# Tuning a minibinder against a GrpB family protein

Target sequence: MKFLSPDKYQQHCNARFDYYLIQVGRLLPTARVEHVGSSSIPGTISKGDLDILVGVEAHELEASVRVLLTLGFQEKKNTLRTRELCMLESTSEDVAFQVVAIGSEFECFLGFRDRLRAFPDLVIQYNELKKSCEGLSHDEYREKKSTFIEHVLTQALIG

Starting binder, 65 residues: MTAAEKEAIAKAAENFGEQIKEVVARIKEIQASDDVSEETRREYRFLVELLKEMLRLRVKGLGRL

Here is the predicted structure of the unmutated complex.
Amino acid sequence: MKFLSPDKYQQHCNARFDYYLIQVGRLLPTARVEHVGSSSIPGTISKGDLDILVGVEAHELEASVRVLLTLGFQEKKNTLRTRELCMLESTSEDVAFQVVAIGSEFECFLGFRDRLRAFPDLVIQYNELKKSCEGLSHDEYREKKSTFIEHVLTQALIG
Amino acid sequence: MTAAEKEAIAKAAENFGEQIKEVVARIKEIQASDDVSEETRREYRFLVELLKEMLRLRVKGLGRL
């Protein structure tokens, strides 16, 4: 894994988020569109991908997914899929949508982002974890990342 | 994978999500309680460890791909 410093990628990701905010807003005017993931957290190192949460009413999720496919996205294979969650990926750039039901547990992407935005020491810990993984396999990185995310989410849910 | 199999997996994932909510609700109930008995403290420690494992599994499902 190779991680970029925030000054190498975050301005570009912010510009791409602004583009998709407009495109999604035109197609789904009532949707909640949020910048999430590492690119939404100041000071965070990343491979430079853009993650976008698209929050909709649960009964609208399937129709919303079909609409978002027209932007050149496809359902991400081998991901958790429920009536309240669908993960989409762009076919042309490193951009993903997390389509979630408003009020569902899948708003956890926001909880993770908000906590790291509020606690700079967590960003330092996250960056140190990522740097320690630069020589490791993808599976080893995912395991350490999952443990960190679990830690952050547990604090957010029960303090 | 068939449509029936996809539906069963989605339903199982939704049931798991509901179980997480129940564990969180019970933990919060104990946190707000005046009950400091050893039995309640044991239950609390167990539920916190259970929640950690449930979240770890959920996070792997979200971020595996």

The site on this GrpB family protein includes a helical face from R142 to I158, a loop from L80 to R83, a patch around F106 and F109, and neighbouring strands. The binder meets it with two helices. All structures and binding changes here are computed predictions, not laboratory observations. Each variant is compared with the parent, the best design up to that point.

## 1. Positions 14 and 38

With E to K at position 14 and E to P at position 38, the binder is predicted to bind more weakly than the parent. Binder E14 forms a salt bridge with target R83 and hydrogen-bonds to its backbone. Lysine reverses the charge, while proline may disturb the second helix. The variant cannot be placed reliably, and either mutation could be responsible.

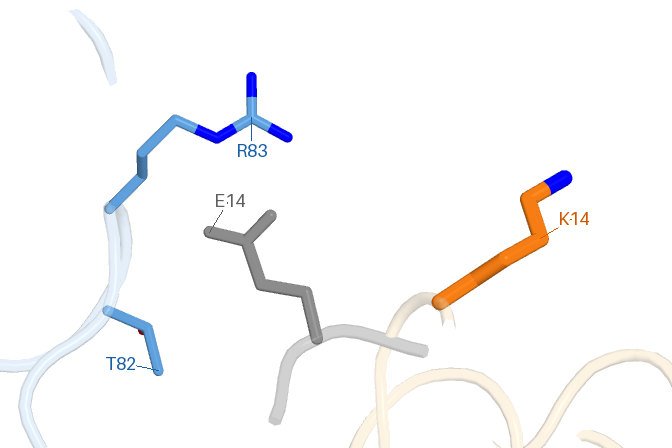
E to K at position 14 near target T82 and R83, with the variant overlaid on the parent's pose (old side chain gray, new orange, target residues blue). In every panel, a dashed line is a polar contact in that particular model; the text counts only contacts that most of the models share.

## 2. Position 62

The variant with L to T at position 62 has worse predicted binding. Binder L62 rests against target F106 and F109, but threonine keeps only F109. A short, polar side chain probably covers this aromatic patch poorly.

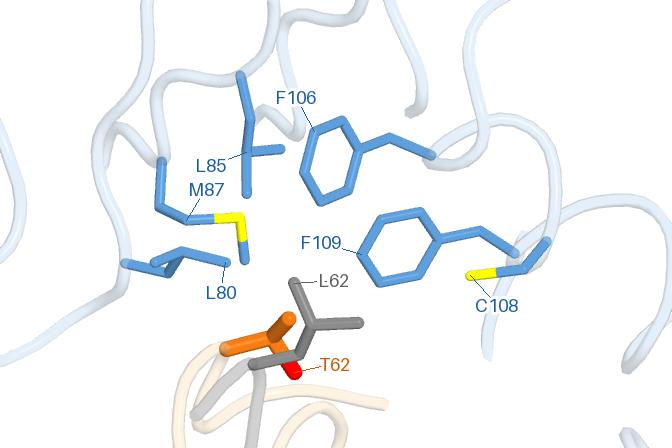
L to T at position 62, with target F106 and F109.

## 3. Positions 28 and 58

The binder bearing K to S at position 28 and R to Q at position 58 is expected to fall far short of the parent. No dependable pose emerges. Binder K28 only grazes target L157, whereas R58 lies against target L80 and F106 and pairs with E105. Losing that charge pair is the likelier cause, though it is not isolated.

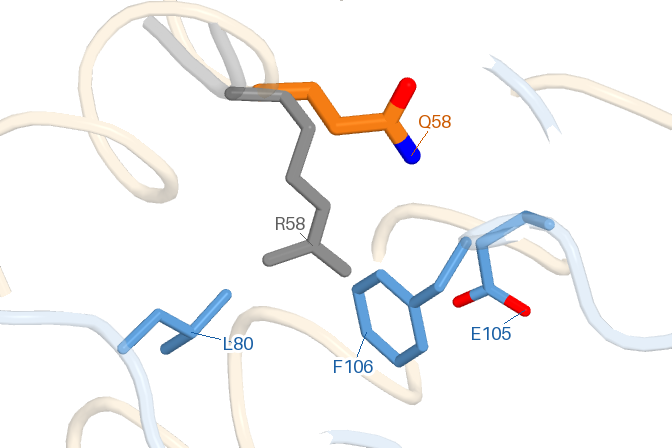
R to Q at position 58, with target L80, E105 and F106.

## 4. Position 28

K to W at position 28 probably gives a worse binder, according to the model. Tryptophan adds a hydrogen bond to the backbone of target L157, and binder L65 gains a backbone hydrogen bond to target K145. These gains do not explain the decline.

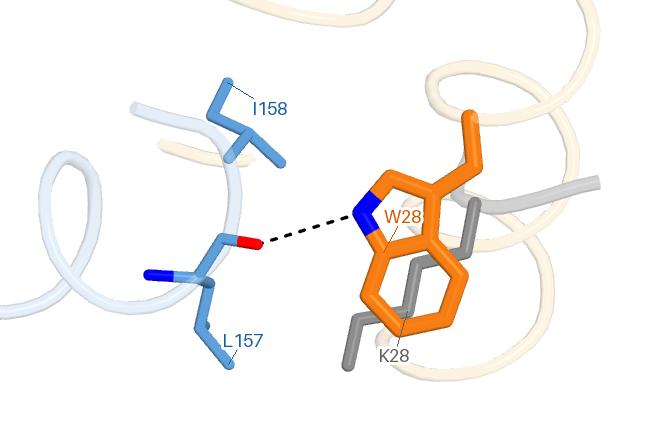
K to W at position 28, with target L157 and I158.

## 5. Position 48

Once V to W is made at position 48, the predicted grip is far looser. Binder V48 sits against target I158, alongside binder I27 and L51. The variant has no trustworthy pose, suggesting that this cluster lacks room for tryptophan.

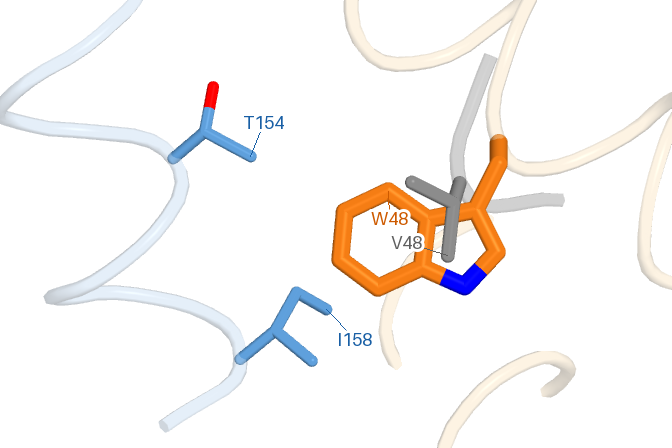
V to W at position 48, with target T154 and I158.

## 6. Position 65

With L to F at position 65, the binder is predicted to bind more strongly. The terminal leucine only brushes target K76, but phenylalanine settles among target C108, F109, F112, I149 and L153. This hydrophobic pocket plausibly suits an aromatic ring. Binder R64 also gains a hydrogen bond to the backbone of target L50. This variant becomes the parent.

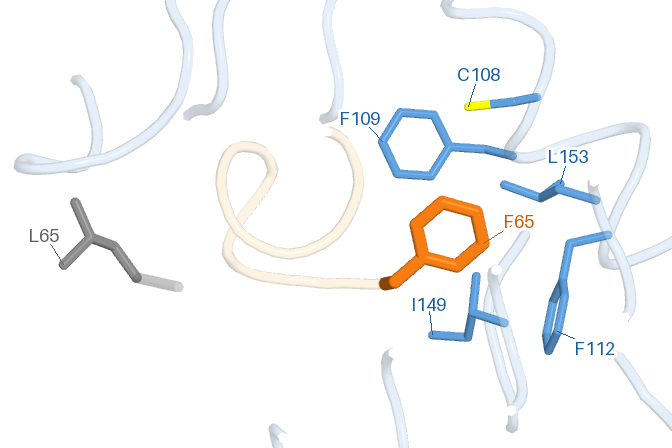
L to F at position 65, with the old binder overlaid on the new pose beside target C108, F109, F112, I149 and L153.

## 7. Positions 17 and 55

The variant with G to Y at position 17 and L to H at position 55 has far worse predicted binding and no reliable pose. Binder L55 nestles among target E150, L153, T154 and L157, where polar histidine may fit badly. Tyrosine could also crowd target E105, which binder G17 just reaches.

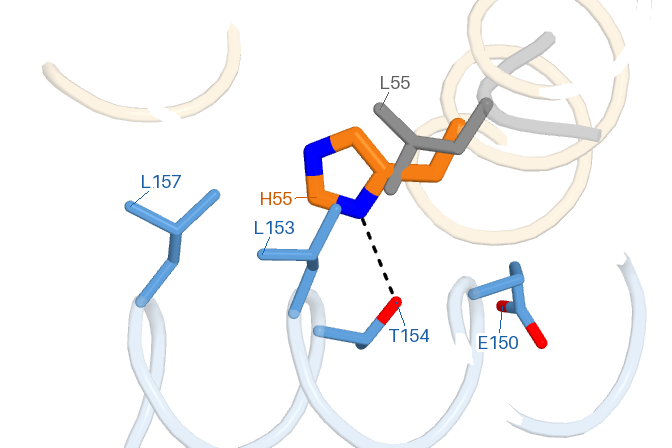
L to H at position 55, with target E150, L153, T154 and L157.

## 8. Position 14

The binder bearing E to N at position 14 is expected to underperform the parent. Shorter and uncharged, asparagine loses the hold on target T82 and R83, and contacts also lapse at binder L55, R56 and L62. This single mutation suggests that the glutamate itself matters.

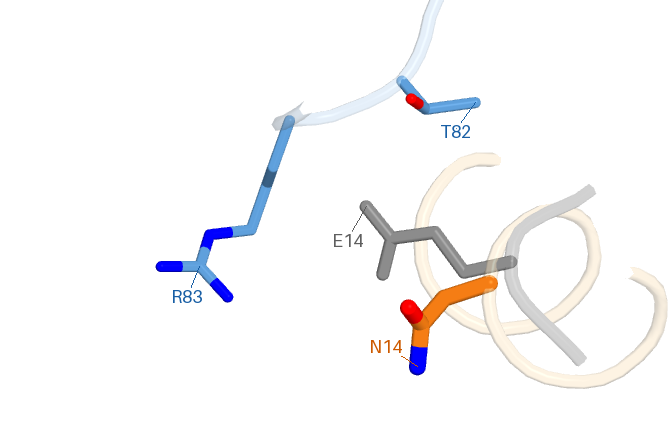
E to N at position 14, with target T82 and R83.

## 9. Positions 19 and 56

Q to K at position 19 with R to Y at position 56 probably gives a better binder, the model indicates. Binder position 19 has no lasting target contact before or after. Y56 gives up arginine's salt bridge to target E143 but lies along S146, T147 and E150. That broader contact may explain the gain, though neither mutation is tested alone. Both are carried forward.

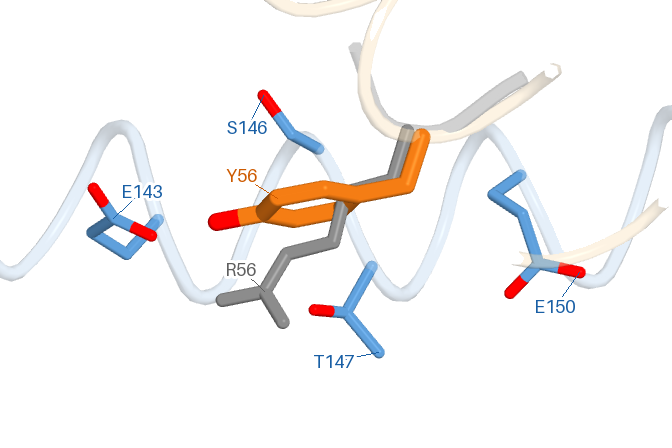
R to Y at position 56, with target E143, S146, T147 and E150.

## 10. Positions 55 and 64

Once L to S at position 55 and R to K at position 64 are made, the predicted grip is far looser, and the pose is uncertain. Serine removes most of a hydrophobic side chain. Binder R64 forms salt bridges with target D49, D51 and D94, a network that lysine may span less well than arginine's broad guanidinium group. Either loss could contribute.

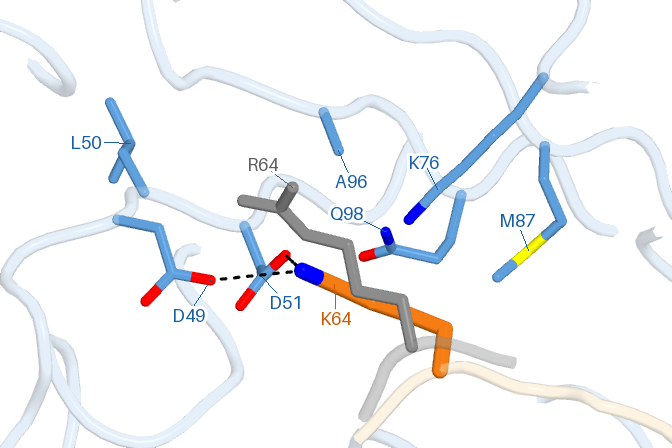
R to K at position 64, with target D49, L50, D51 and A96.

## 11. Positions 13 and 56

With A to P at position 13 and Y to F at position 56, the binder is predicted to bind about as strongly as the parent. Binder F56 keeps target S146, T147 and E150 and adds E143, suggesting that the ring matters more than the hydroxyl. Binder position 13 shifts from target L80 to T82, while E14 loses T82 and its hydrogen bond to R83. Neither mutation is kept.

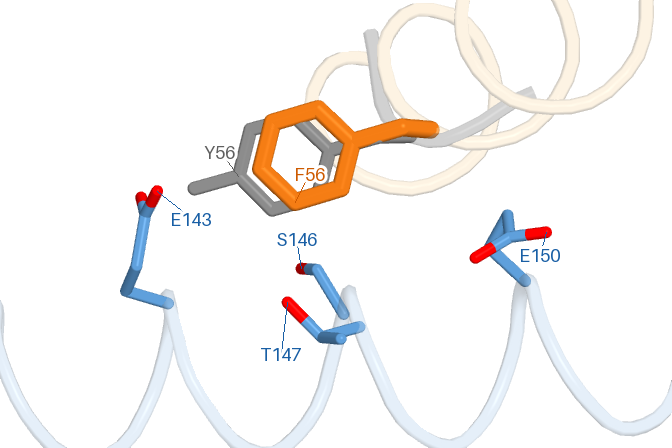
Y to F at position 56, with target E143, S146, T147 and E150.

## 12. Positions 14 and 62

The variant with E to R at position 14 and L to I at position 62 has worse predicted binding. Binder I62 retains target F106 and F109 and adds M87. Binder R14, however, loses the contacts with target T82 and R83. Like charge opposite R83 is a plausible cause, consistent with the other substitutions of E14.

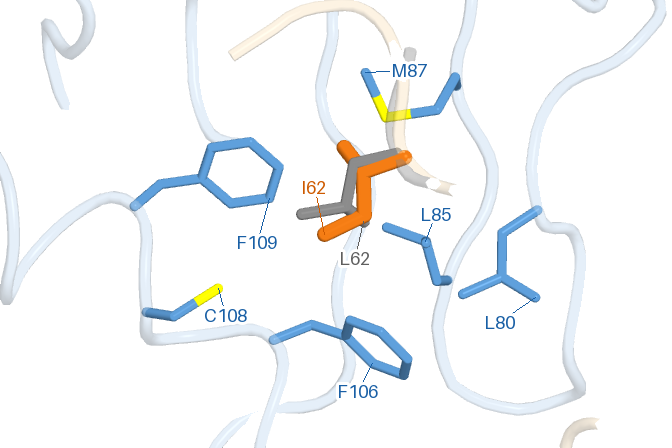
L to I at position 62, with target M87, F106 and F109.

## 13. Positions 11 and 27

The binder bearing K to W at position 11 and I to M at position 27 is expected to perform far below the parent. Binder position 11 makes no stable contact either way. M27 still touches target I158, but binder V48 and L51 no longer do. Methionine may unsettle this cluster, although an effect of tryptophan cannot be excluded.

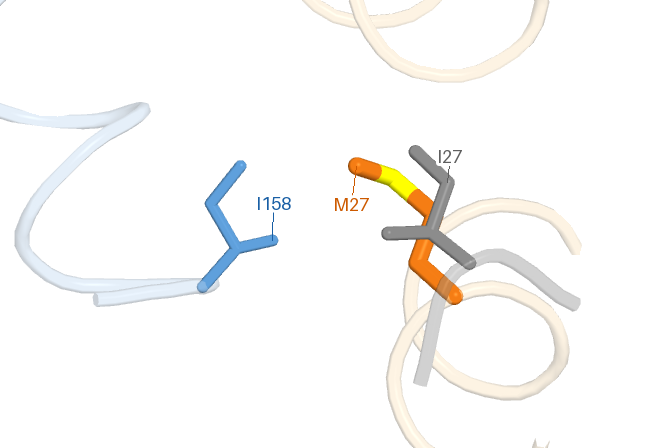
I to M at position 27, with target I158.

## 14. Positions 27 and 55

I to R at position 27 with L to A at position 55 probably gives a far worse binder, by the model's estimate. The pose is unresolved. Arginine puts charge into the nonpolar cluster around target I158, and alanine is likely too short to replace leucine against target L153 and L157. Their effects cannot be separated.

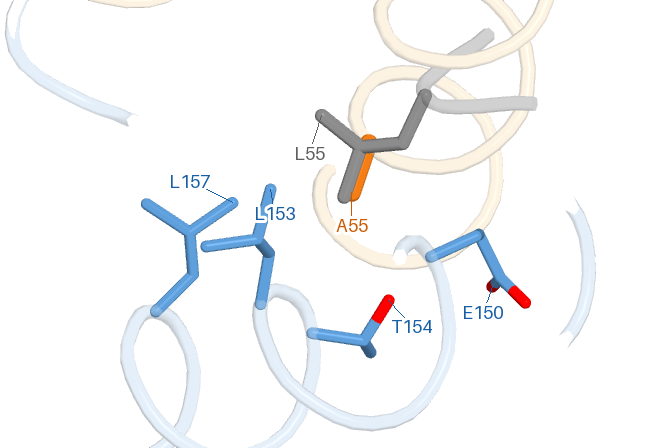
L to A at position 55, with target E150, L153, T154 and L157.

## 15. Positions 60 and 61

Once K to Y at position 60 and G to Q at position 61 are made, the predicted grip is tighter. Binder Y60 trades a salt bridge with target E143 for contact along R142, E143 and S146, keeping its backbone hydrogen bond to R142. Binder Q61 replaces glycine's backbone hydrogen bond to target L80 with packing there, and its backbone bonds to R142. The added surface contact plausibly helps, and both mutations enter the parent.

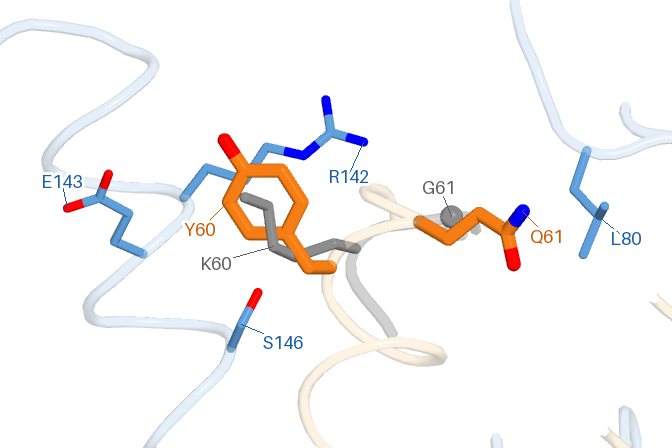
K to Y at position 60 and G to Q at position 61, with target L80, R142, E143 and S146.

## 16. Positions 58 and 62

With R to M at position 58 and L to T at position 62, the binder is predicted to bind more weakly. Binder M58 touches target F106 and C108 but loses L80 and the salt bridge to E105. Binder T62 again misses F106. Threonine is unfavorable alone, so methionine's share is unclear.

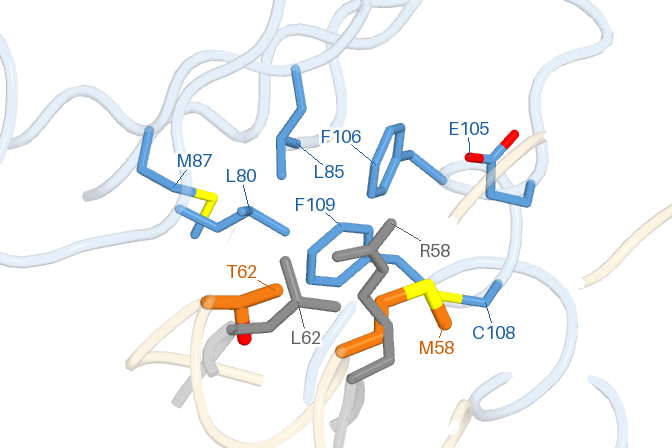
L to T at position 62 and R to M at position 58, with target L80, M87, E105, F106 and F109.

## 17. Positions 58 and 60

The variant with R to M at position 58 and Y to K at position 60 has worse predicted binding. Binder M58 reaches target E105 and C108 but offers no charge to pair. Binder K60 restores the salt bridge to target E143 while losing R142 and S146. That bridge apparently does not offset the combined losses.

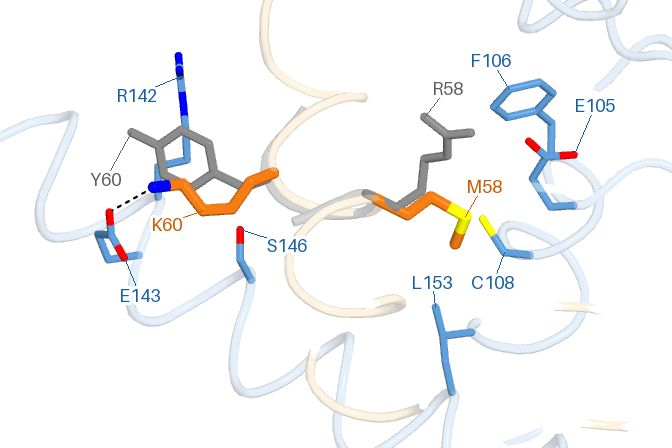
Y to K at position 60 and R to M at position 58, with target E105, C108, R142, E143 and S146.

## 18. Positions 57 and 62

The binder bearing L to N at position 57 and L to T at position 62 is expected to trail the parent. Binder position 57 has no persistent target contact with either residue. T62 keeps target F109 but loses M87 and F106, which could account for the decline.

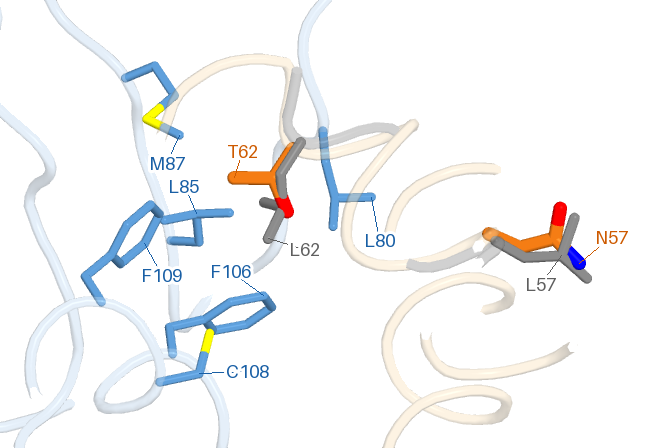
L to T at position 62, in the variant carrying L to N at position 57, with target M87, F106 and F109.

## 19. Positions 36 and 62

V to D at position 36 with L to T at position 62 probably gives a worse binder, in the model's assessment. Binder position 36, in a loop, engages the target in neither form. T62 only skims its target neighbours, including M87 and F109, and binder R58 loses target F106. Thinner coverage of this patch is again the likely cause, and the parent stands.

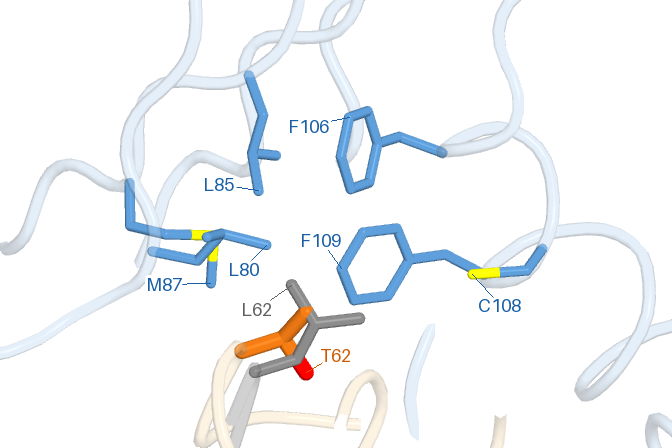
L to T at position 62, with target L80, L85, M87, F106 and F109.

## The resulting design

The best design overall is variant 15: MTAAEKEAIAKAAENFGEKIKEVVARIKEIQASDDVSEETRREYRFLVELLKEMLYLRVYQLGRF

It carries Q to K at position 19, R to Y at position 56, K to Y at position 60, G to Q at position 61 and L to F at position 65. It is predicted to bind far better than the starting design, with a confidently modelled interface.

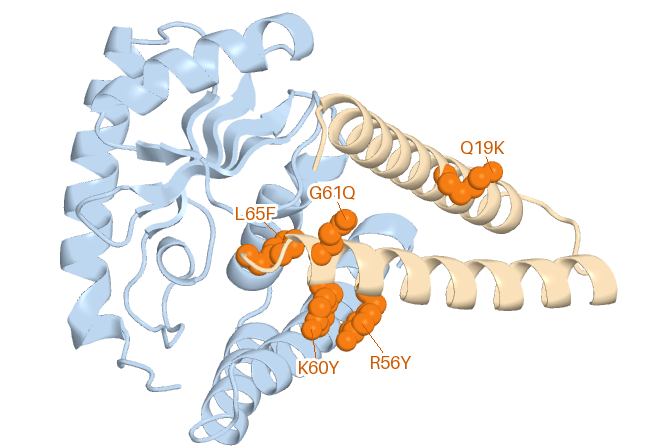
The final complex, with the target pale blue, the binder pale orange and side chains that differ from the start as orange spheres.

## What this target wants

The predictions favor an interface carried mainly by the binder's second helix and tail. Binder F65 fills the pocket around target F109 and F112, and is the only gain isolated to one mutation. Position 62 suits a leucine-sized hydrophobe against target F106. Binder L55 covers target L153 and L157, while I27, V48 and L51 enclose target I158. Aromatic rings at binder positions 56 and 60 appear preferable to the original salt bridges with target E143, with Q61 alongside against target L80, though these arrived in paired mutations.

Elsewhere the predictions favor keeping complementary charges: binder E14 opposite target R83, R58 opposite target E105, and R64 among target D49, D51 and D94. The evidence is most direct for E14.

They argue against neutral or positive residues at binder position 14, tryptophan at 28 or 48, and threonine at 62. On the less certain evidence of paired mutations, they also discourage replacing I27 or putting small or polar side chains at 55.